# Reshaping a minibinder against a bacterial HIT domain protein

A tryptophan on a helix was the most distinctive residue of the site studied here, on a bacterial HIT domain-containing protein. Nearby lay two isoleucines, a stretch of exposed loop and several charged side chains. The binder was a 92-residue helical miniprotein.

Target sequence: MSDSSFVNPNNTQARGDDTYKNIIDKIKEDKVCPFCPEQLALYHKNPIITENDTWLLTKNMYPYKGAKHHFLLIHKKHISSPEELSADAKKDLFDIILWTNRELKIPGGTFFMRYGDTRYTGASVAHLHAQLVSSDPTQEGYEPVLARIG

Starting binder: QQDYYYLFKSPKFKKLFRYNFKRRYKRAKKAFRKKYGKKDEEGFLYLIFQYMYNYVEEFGFPEDMTPEEFAEFFGISLKDAKKFLKWYRKNQ

A model of the two together, with the target as the first chain:
């Protein structure tokens, strides 16, 4: 990892206000990983909806503007690249994505994973996680959810 | 707005939820005590209450759930469940 920081505050603009940026700035000053178990236990108040051996499913506390659903799938151990995933973790990831869509009745969405150096990815947090985002095109005033890729 | 309480109709999901919540409770207690020390027992209790509040709101727990049911569901004492419900009403 070419950047020693666990978070990148410059990748927070998609949320539409400064609250998330201010939180990420503070975490960067403290030099802690927000997705490691200790920090999750202290600071992540959204319910853990379900988990398997390697991934947690939770709602993103700072959803993209316009999303009906915006979930985080957080790898339980601190890694930063899919190259570090075990074979079991790869299977577990798709198992929990499919569980989420079926059990939470999500008819369609976008799954993506930002990885590696956050200067290139647009990720706010280097600790490996995936996102599942779904909109509601039947809602009055519908606009597509926009995300910066990098 | 989301009502995930129906997931608890599955005994398998309910059992997994209790197991995982207990593990997270232990982890939270250890993390809190490491950061803030052992003296702030009330502070730790309110951290757990904020967790429970978010589960109640996001999953849509029944409004008529008793303190006994909360205590069993979350694996906490009846005393703490009663204290949670009093706190919950103040924070609505």
């Amino acid at each position: 990892m070419s950047d020693s920081s666990f978070v990148n505050p410059n990748n927070t603009q998609a949320r539409g206000d400064d609250t998330y940026k201010n939180i990420i700035d503070k975490i960067k000053e403290d030099k802690v990983c927000p997705f490691c178990p200790e920090q999750l236990a202290l600071y992540h108040k959204n319910p853990i909806i379900t988990e398997n051996d390697t991934w947690l499913l939770t709602k993103n506390m700072y959803p993209y503007k316009g999303a009906k659903h915006h979930f985080l799938l957080i790898h339980k151990k601190h890694i930063s690249s899919p190259e570090e995933l075990s074979a079991d973790a790869k299977k577990d990831l798709f198992d929990i994505i499919l569980w989420t869509n079926r059990e939470l009745k999500i008819p369609g969405g976008t799954f993506f994973m930002r990885y590696g150096d956050t200067r290139y990815t647009g990720a706010s947090v280097a600790h490996l996680h995936a996102q599942l985002v779904s909109s509601d095109p039947t809602q009055e005033g519908y606009e597509p959810v926009l995300a910066r890729i990098g | 707005q989301q009502d995930y309480y129906y997931l608890f109709k599955s005994p398998k999901f309910k059992k997994l939820f209790r197991y995982n919540f207990k593990r997270r409770y232990k982890r939270a207690k250890k993390a809190f005590r490491k950061k803030y020390g052992k003296k702030d027992e009330e502070g730790f209790l309110y951290l757990i209450f904020q967790y429970m509040y978010n589960y109640v709101e996001e999953f849509g727990f029944p409004e008529d759930m008793t303190p006994e049911e909360f205590a069993e569901f979350f694996g906490i004492s009846l005393k703490d469940a009663k204290k949670f419900l009093k706190w919950y009403r103040k924070n609505q």

Every structure and binding outcome described here came from computer prediction, not measurement.

At the start, the binder's first helix lay against target I49, W99 and L104. Its second helix reached target E38, L42 and E51, and its third followed the target segment from A41 to I49. Each candidate was made by swapping residues in the running best, initially this starting binder.

## Y6Q/L16H/A31E/Y55D

The binder was changed by Y6Q/L16H/A31E/Y55D, and predicted binding was severely impaired. No reliable pose emerged. Binder A31 had rested against target E38 and L42, so glutamate there may have met charge repulsion, while Y55D removed a ring that had covered target P47. Neither swap could be blamed alone.

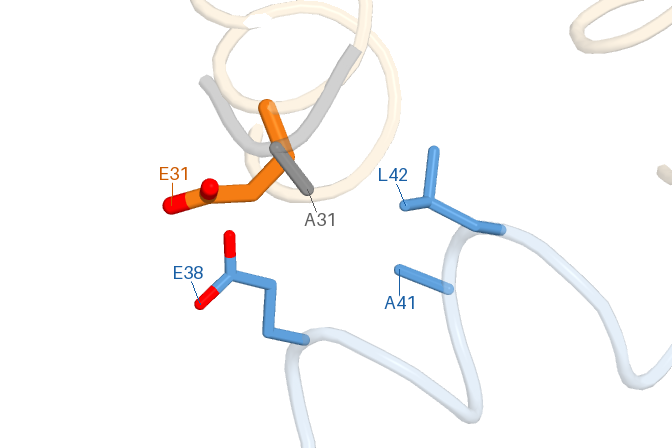
Binder swap A31E overlaid on the earlier pose near target E38, A41 and L42, with the old side chain gray, the new one orange and target residues blue. These views use one predicted model apiece and draw its polar contacts as dashes; the text follows the consensus of the predictions, so the two can differ.

## Y4W/Y6V/R24H/N54E

Relative to the running best, Y4W/Y6V/R24H/N54E seemed to strongly disfavor complex formation in the model. The pose shifted. Binder W4 additionally reached target F71, but V6 and E54 lost the hydrogen bonds to the backbone of target E103 and K45, respectively. Binder H24 gave up the salt bridge to target E51. These polar losses plausibly outweighed the added packing.

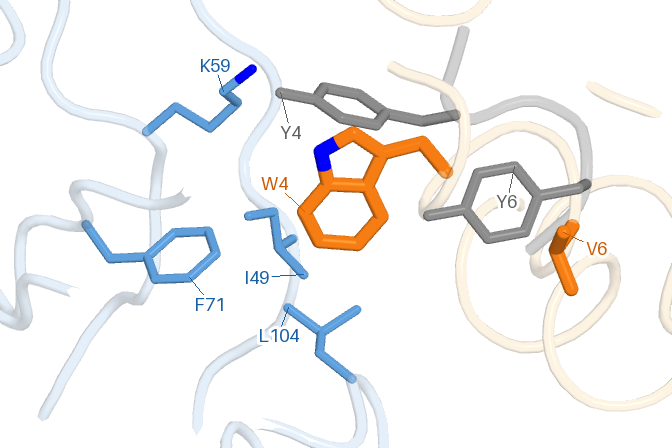
Y4W/Y6V near target I49, K59, F71 and L104, with the old binder overlaid on the new pose.

## L7F/A28S/K34M/F59Q

L7F/A28S/K34M/F59Q was predicted to render the binder far less sticky toward the target. Its placement became uncertain. The swaps removed the charge that paired with target E38, replaced a ring on target P47 and I49 with a polar amide, and enlarged the side chain facing target W99. Any of these could have contributed.

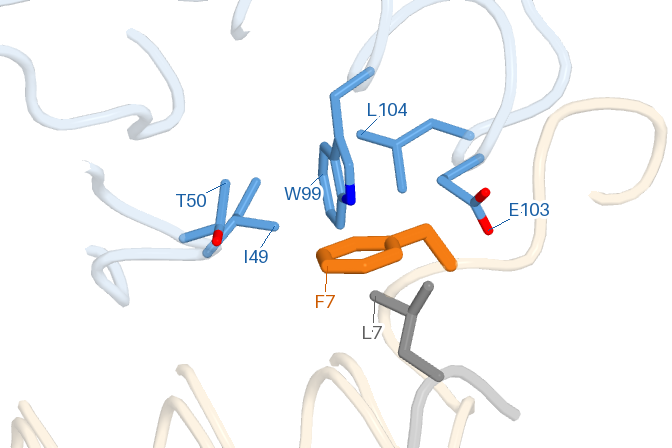
L7F overlaid on the earlier pose near target I49, W99, E103 and L104.

## Y4F

Here is what Y4F did: it lowered predicted affinity. Phenylalanine kept the packing against target I49 and L104 and added target F71. Only a hydroxyl had been removed, and the contacts did not explain the decline.

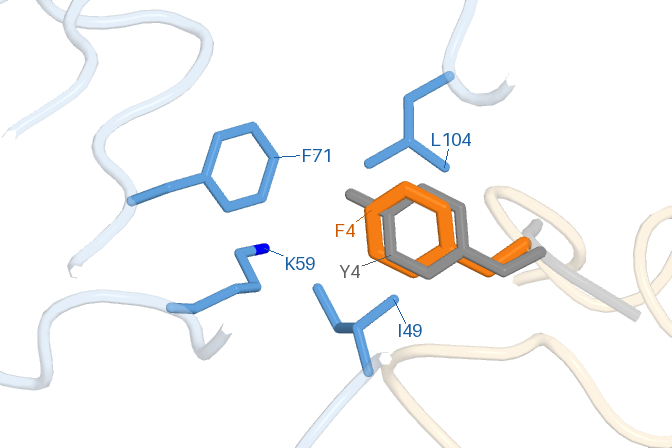
Y4F beside target I49, K59, F71 and L104.

## Y6F/F13H/A31Y/N54V

Of the running best and the Y6F/F13H/A31Y/N54V candidate, the better predicted binder was the running best, by far. The candidate had no dependable pose. Tyrosine at binder position 31 may have crowded target E38 and L42. Valine lacked the amide of binder N54, which had been hydrogen-bonded to the target K45 backbone, and histidine made the binder more polar beside target W99.

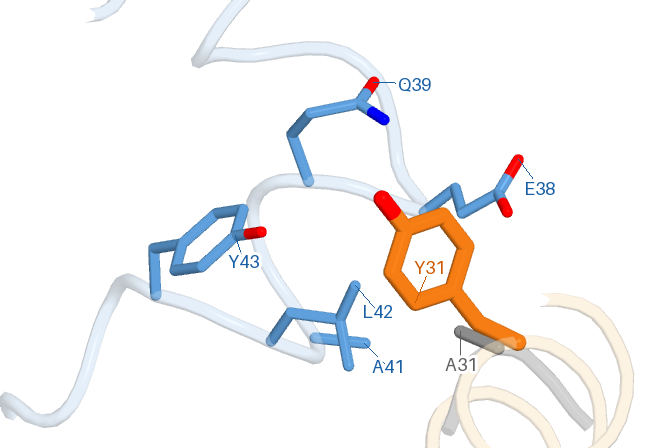
A31Y overlaid on the earlier pose near target E38, A41, L42 and Y43.

## Y51R

The binder was changed by Y51R, and predicted binding was enhanced. Tyrosine had formed a hydrogen bond to the backbone of target A41, whereas arginine bonded to the backbone of A41, L42 and H44. A flexible, positively charged donor suits exposed loop carbonyls, which probably explained the gain. This candidate became the running best.

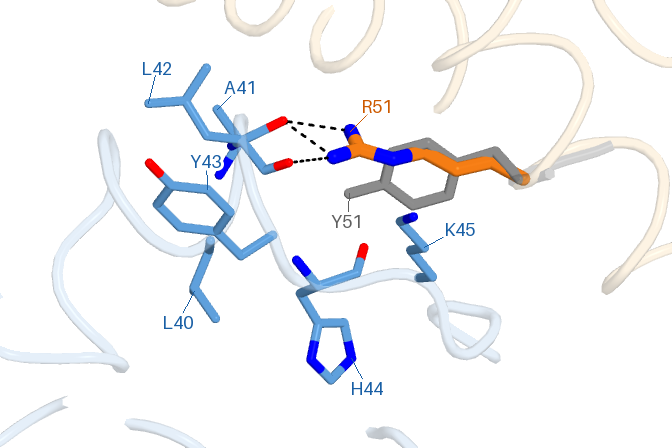
Y51R beside the target segment from L40 to K45.

## R51K

Relative to the running best, R51K seemed to leave predicted complex formation about unaffected. Lysine bonded to the backbone of target L40, A41 and H44, suggesting that either long cation could serve this loop. Arginine was retained.

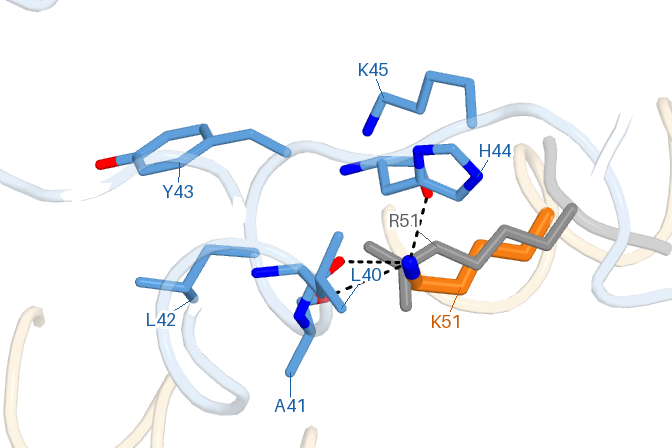
R51K beside the target segment from L40 to K45.

## F17L

In the model, F17L rendered the binder much less sticky. Binder F17 had made no lasting target contact, and leucine only grazed target I48 and I49. Yet the pose moved, separating binder Y4 from target I49, binder L7 from target W99 and binder N20 from target E51. The ring may have supported the binder's own helix packing.

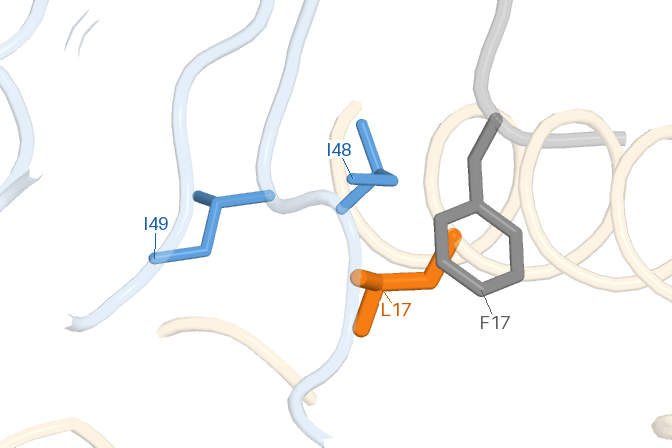
F17L near target I48 and I49.

## Y6H/R18K/R27N/A31G

Here is what Y6H/R18K/R27N/A31G did: it raised predicted affinity. Binder H6 hydrogen-bonded to target E103, N27 kept contact with target P37, and K18 stayed off the interface. Binder G31 only brushed target E38 and L42, while binder K30 now lay against E38 and binder K35 formed a salt bridge with target D30.

Smaller side chains may have let the second helix settle differently, though no swap was isolated. All four were carried forward with Y51R in the new running best.

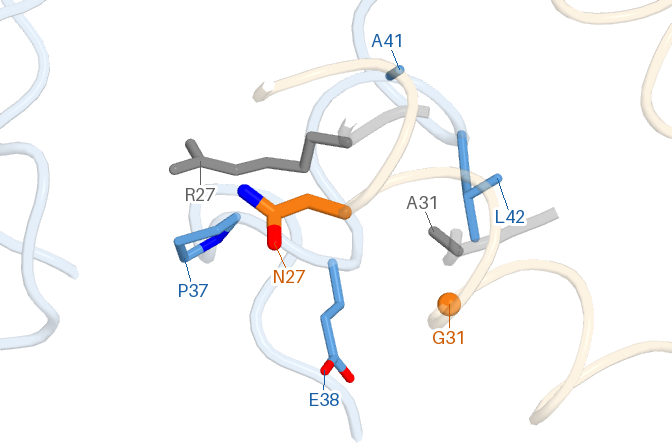
R27N/A31G beside target P37, E38, A41 and L42.

## R24W/G31L/F32V/L47F

Of the running best and the R24W/G31L/F32V/L47F candidate, the model much preferred the running best. Binder L31 and F47 touched target L42, but V32 no longer did, and W24 could not form a salt bridge with target E51. The pose shifted and binder K30 and K34 left target E38, perhaps because the added bulk displaced their helix.

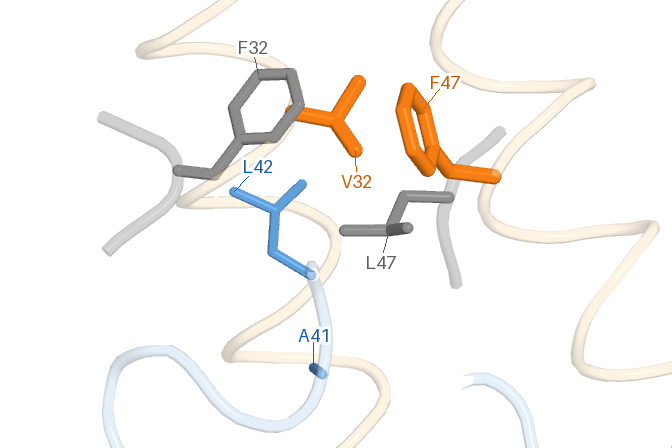
L47F/F32V near target A41 and L42.

## F32W

The binder was changed by F32W, with essentially no net effect on predicted binding. Tryptophan leaned on target L42 as phenylalanine had, so the larger ring apparently fitted without adding anything useful. Phenylalanine stayed.

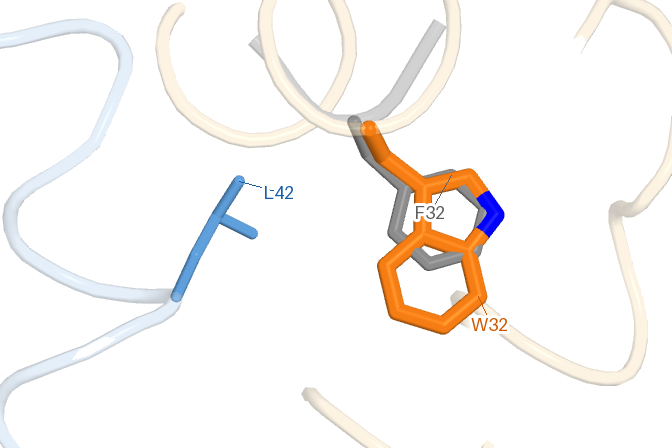
F32W beside target L42.

## L7M/A28I/F32V/R51K

Relative to the running best, L7M/A28I/F32V/R51K was predicted to strongly disfavor complex formation. The model found no convincing pose. R51K alone had been tolerated earlier, so suspicion fell on the other swaps. Isoleucine may have been too large where binder A28 skirted target P37, E38, A41 and L42, and valine again removed the ring facing L42.

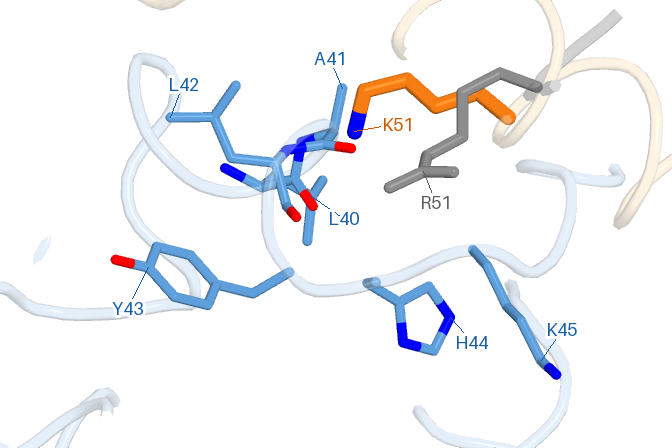
R51K overlaid on the earlier pose near target L40 to K45.

## Y4W/L7V/R23K/K35R

Y4W/L7V/R23K/K35R rendered the binder less sticky in the prediction. Binder W4 reached target W99, but the shorter V7 scarcely met it. Binder K23 lost the salt bridge to target E51. Binder R35 still paired with target D30, but lost the hydrogen bond to target Y43 and approached the like charge of target K26. Even swaps that conserved charge thus altered contacts.

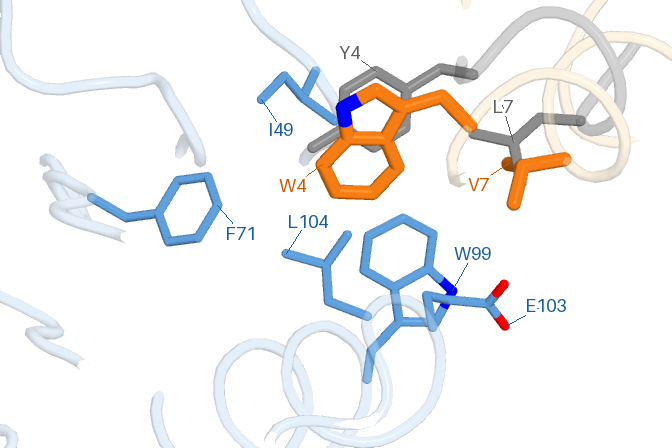
Y4W/L7V near target I49, F71, W99, E103 and L104.

## L7A

Here is what L7A did: it reduced computed affinity. Leucine had nestled against target W99, which alanine hardly reached, and binder R23 also lost its salt bridge with target E51. A methyl group was probably too small to cover the indole ring.

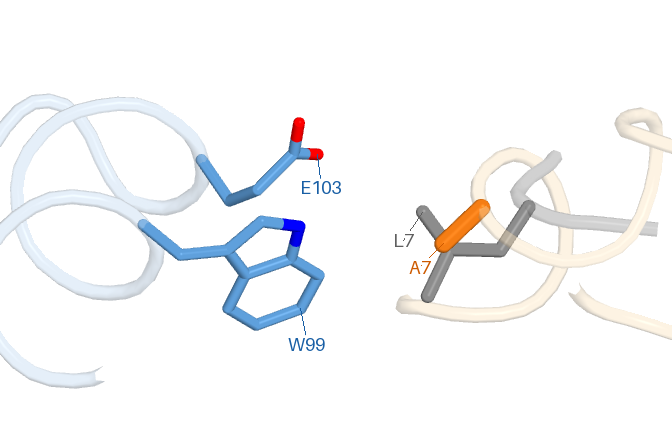
L7A near target W99 and E103.

## R24V/G31W/F32M/Y55L

Of the running best and the R24V/G31W/F32M/Y55L candidate, the running best was predicted to bind far better. The candidate could not be placed with confidence. Tryptophan may have crowded target E38 and L42. Valine could not pair with target E51, and leucine lacked the hydroxyl of binder Y55, the likely partner of the target I48 backbone.

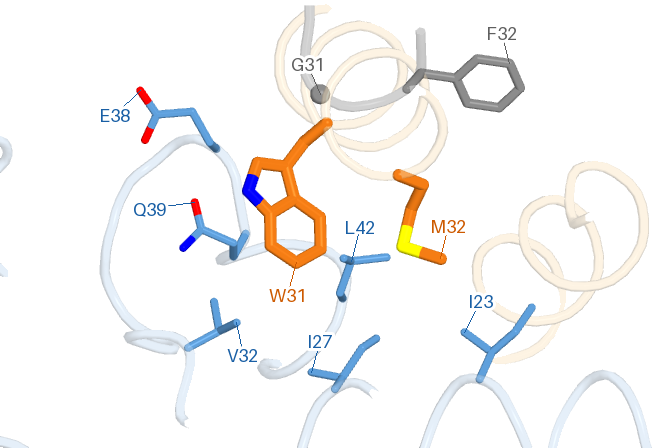
G31W/F32M near target I27, V32, E38 and L42.

## N20D/A28W/Y55V/E58R

The binder was changed by N20D/A28W/Y55V/E58R, and a large impairment of predicted binding followed. No trustworthy pose was obtained. In the earlier arrangement, binder D20 would have faced target E51 and binder R58 target K59, both like-charge pairings. Added bulk at binder position 28 and the missing Y55 ring were further possible causes.

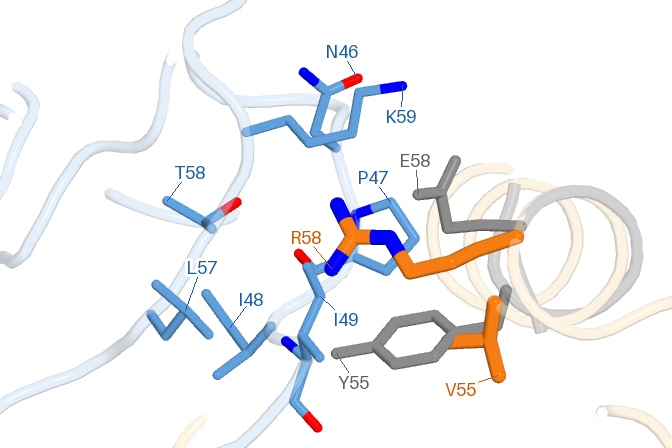
E58R/Y55V overlaid on the earlier pose near target P47, I48, I49 and K59.

## H6Y/F32Y/R51Y/E58F

Relative to the running best, H6Y/F32Y/R51Y/E58F seemed to disfavor the modelled complex. Binder Y51 touched target A41 and K45 without arginine's backbone hydrogen bonds, consistent with the earlier Y51R result. Binder F58 gained packing on target I49 but forfeited the salt bridge to target K59. Binder Y32 loosened from target L42, while Y6 bonded to the target E103 backbone.

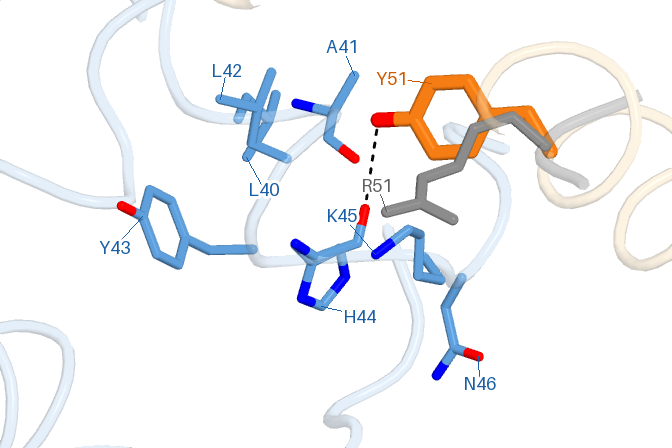
R51Y beside the target segment from L40 to N46.

## F13Y/R24H/R51Q/Y55T

F13Y/R24H/R51Q/Y55T was expected to render the binder less sticky. Binder Y13 gained a hydrogen bond to the target I49 backbone, but T55 lost the one to target I48, and H24 lost the salt bridge to target E51. Neutral Q51 kept a backbone bond only to target H44. Together, the losses apparently dominated.

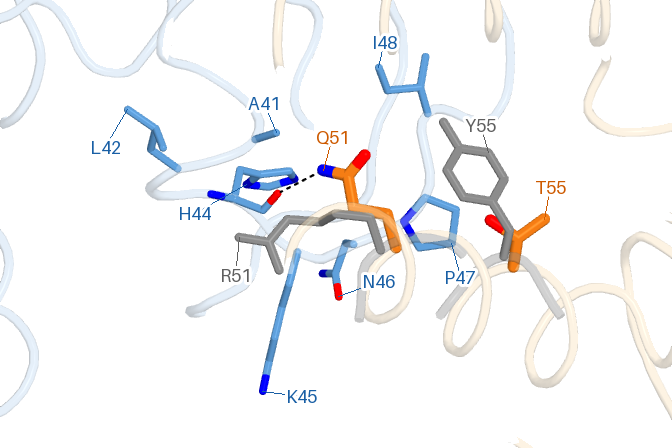
R51Q/Y55T near target A41, H44, K45, P47 and I48.

## The resulting design

The best design overall carried Y6H/R18K/R27N/A31G/Y51R. It was predicted to bind far better than the starting binder, with a confidently modelled interface.

Final binder: QQDYYHLFKSPKFKKLFKYNFKRRYKNAKKGFRKKYGKKDEEGFLYLIFQRMYNYVEEFGFPEDMTPEEFAEFFGISLKDAKKFLKWYRKNQ

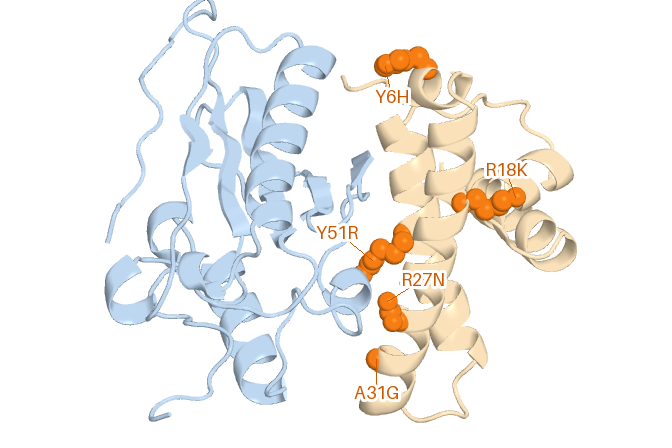
The final complex, with the target pale blue, the binder pale orange and side chains that differ from the start as orange spheres.

## What the predictions favored

The clearest preference was for a long, positively charged donor at binder position 51, addressing the target backbone from A41 to H44. Single swaps also favored binder L7 against target W99, Y4 against target I49 and L104, and F17 behind the interface. Either phenylalanine or tryptophan at binder position 32 served target L42.

Evidence from combined swaps was less direct. It favored keeping binder N54 and Y55 on the backbone of target K45 and I48, and complementary charges around the site: binder R23 and R24 for target E51, K34 for target E38, K35 for target D30, and E58 for target K59.

The predictions argued against shrinking binder L7 or F17. More tentatively, they argued against bulky residues at binder positions 28 and 31, like-charge pairings, and giving up hydrogen bonds or salt bridges for extra hydrophobic contact.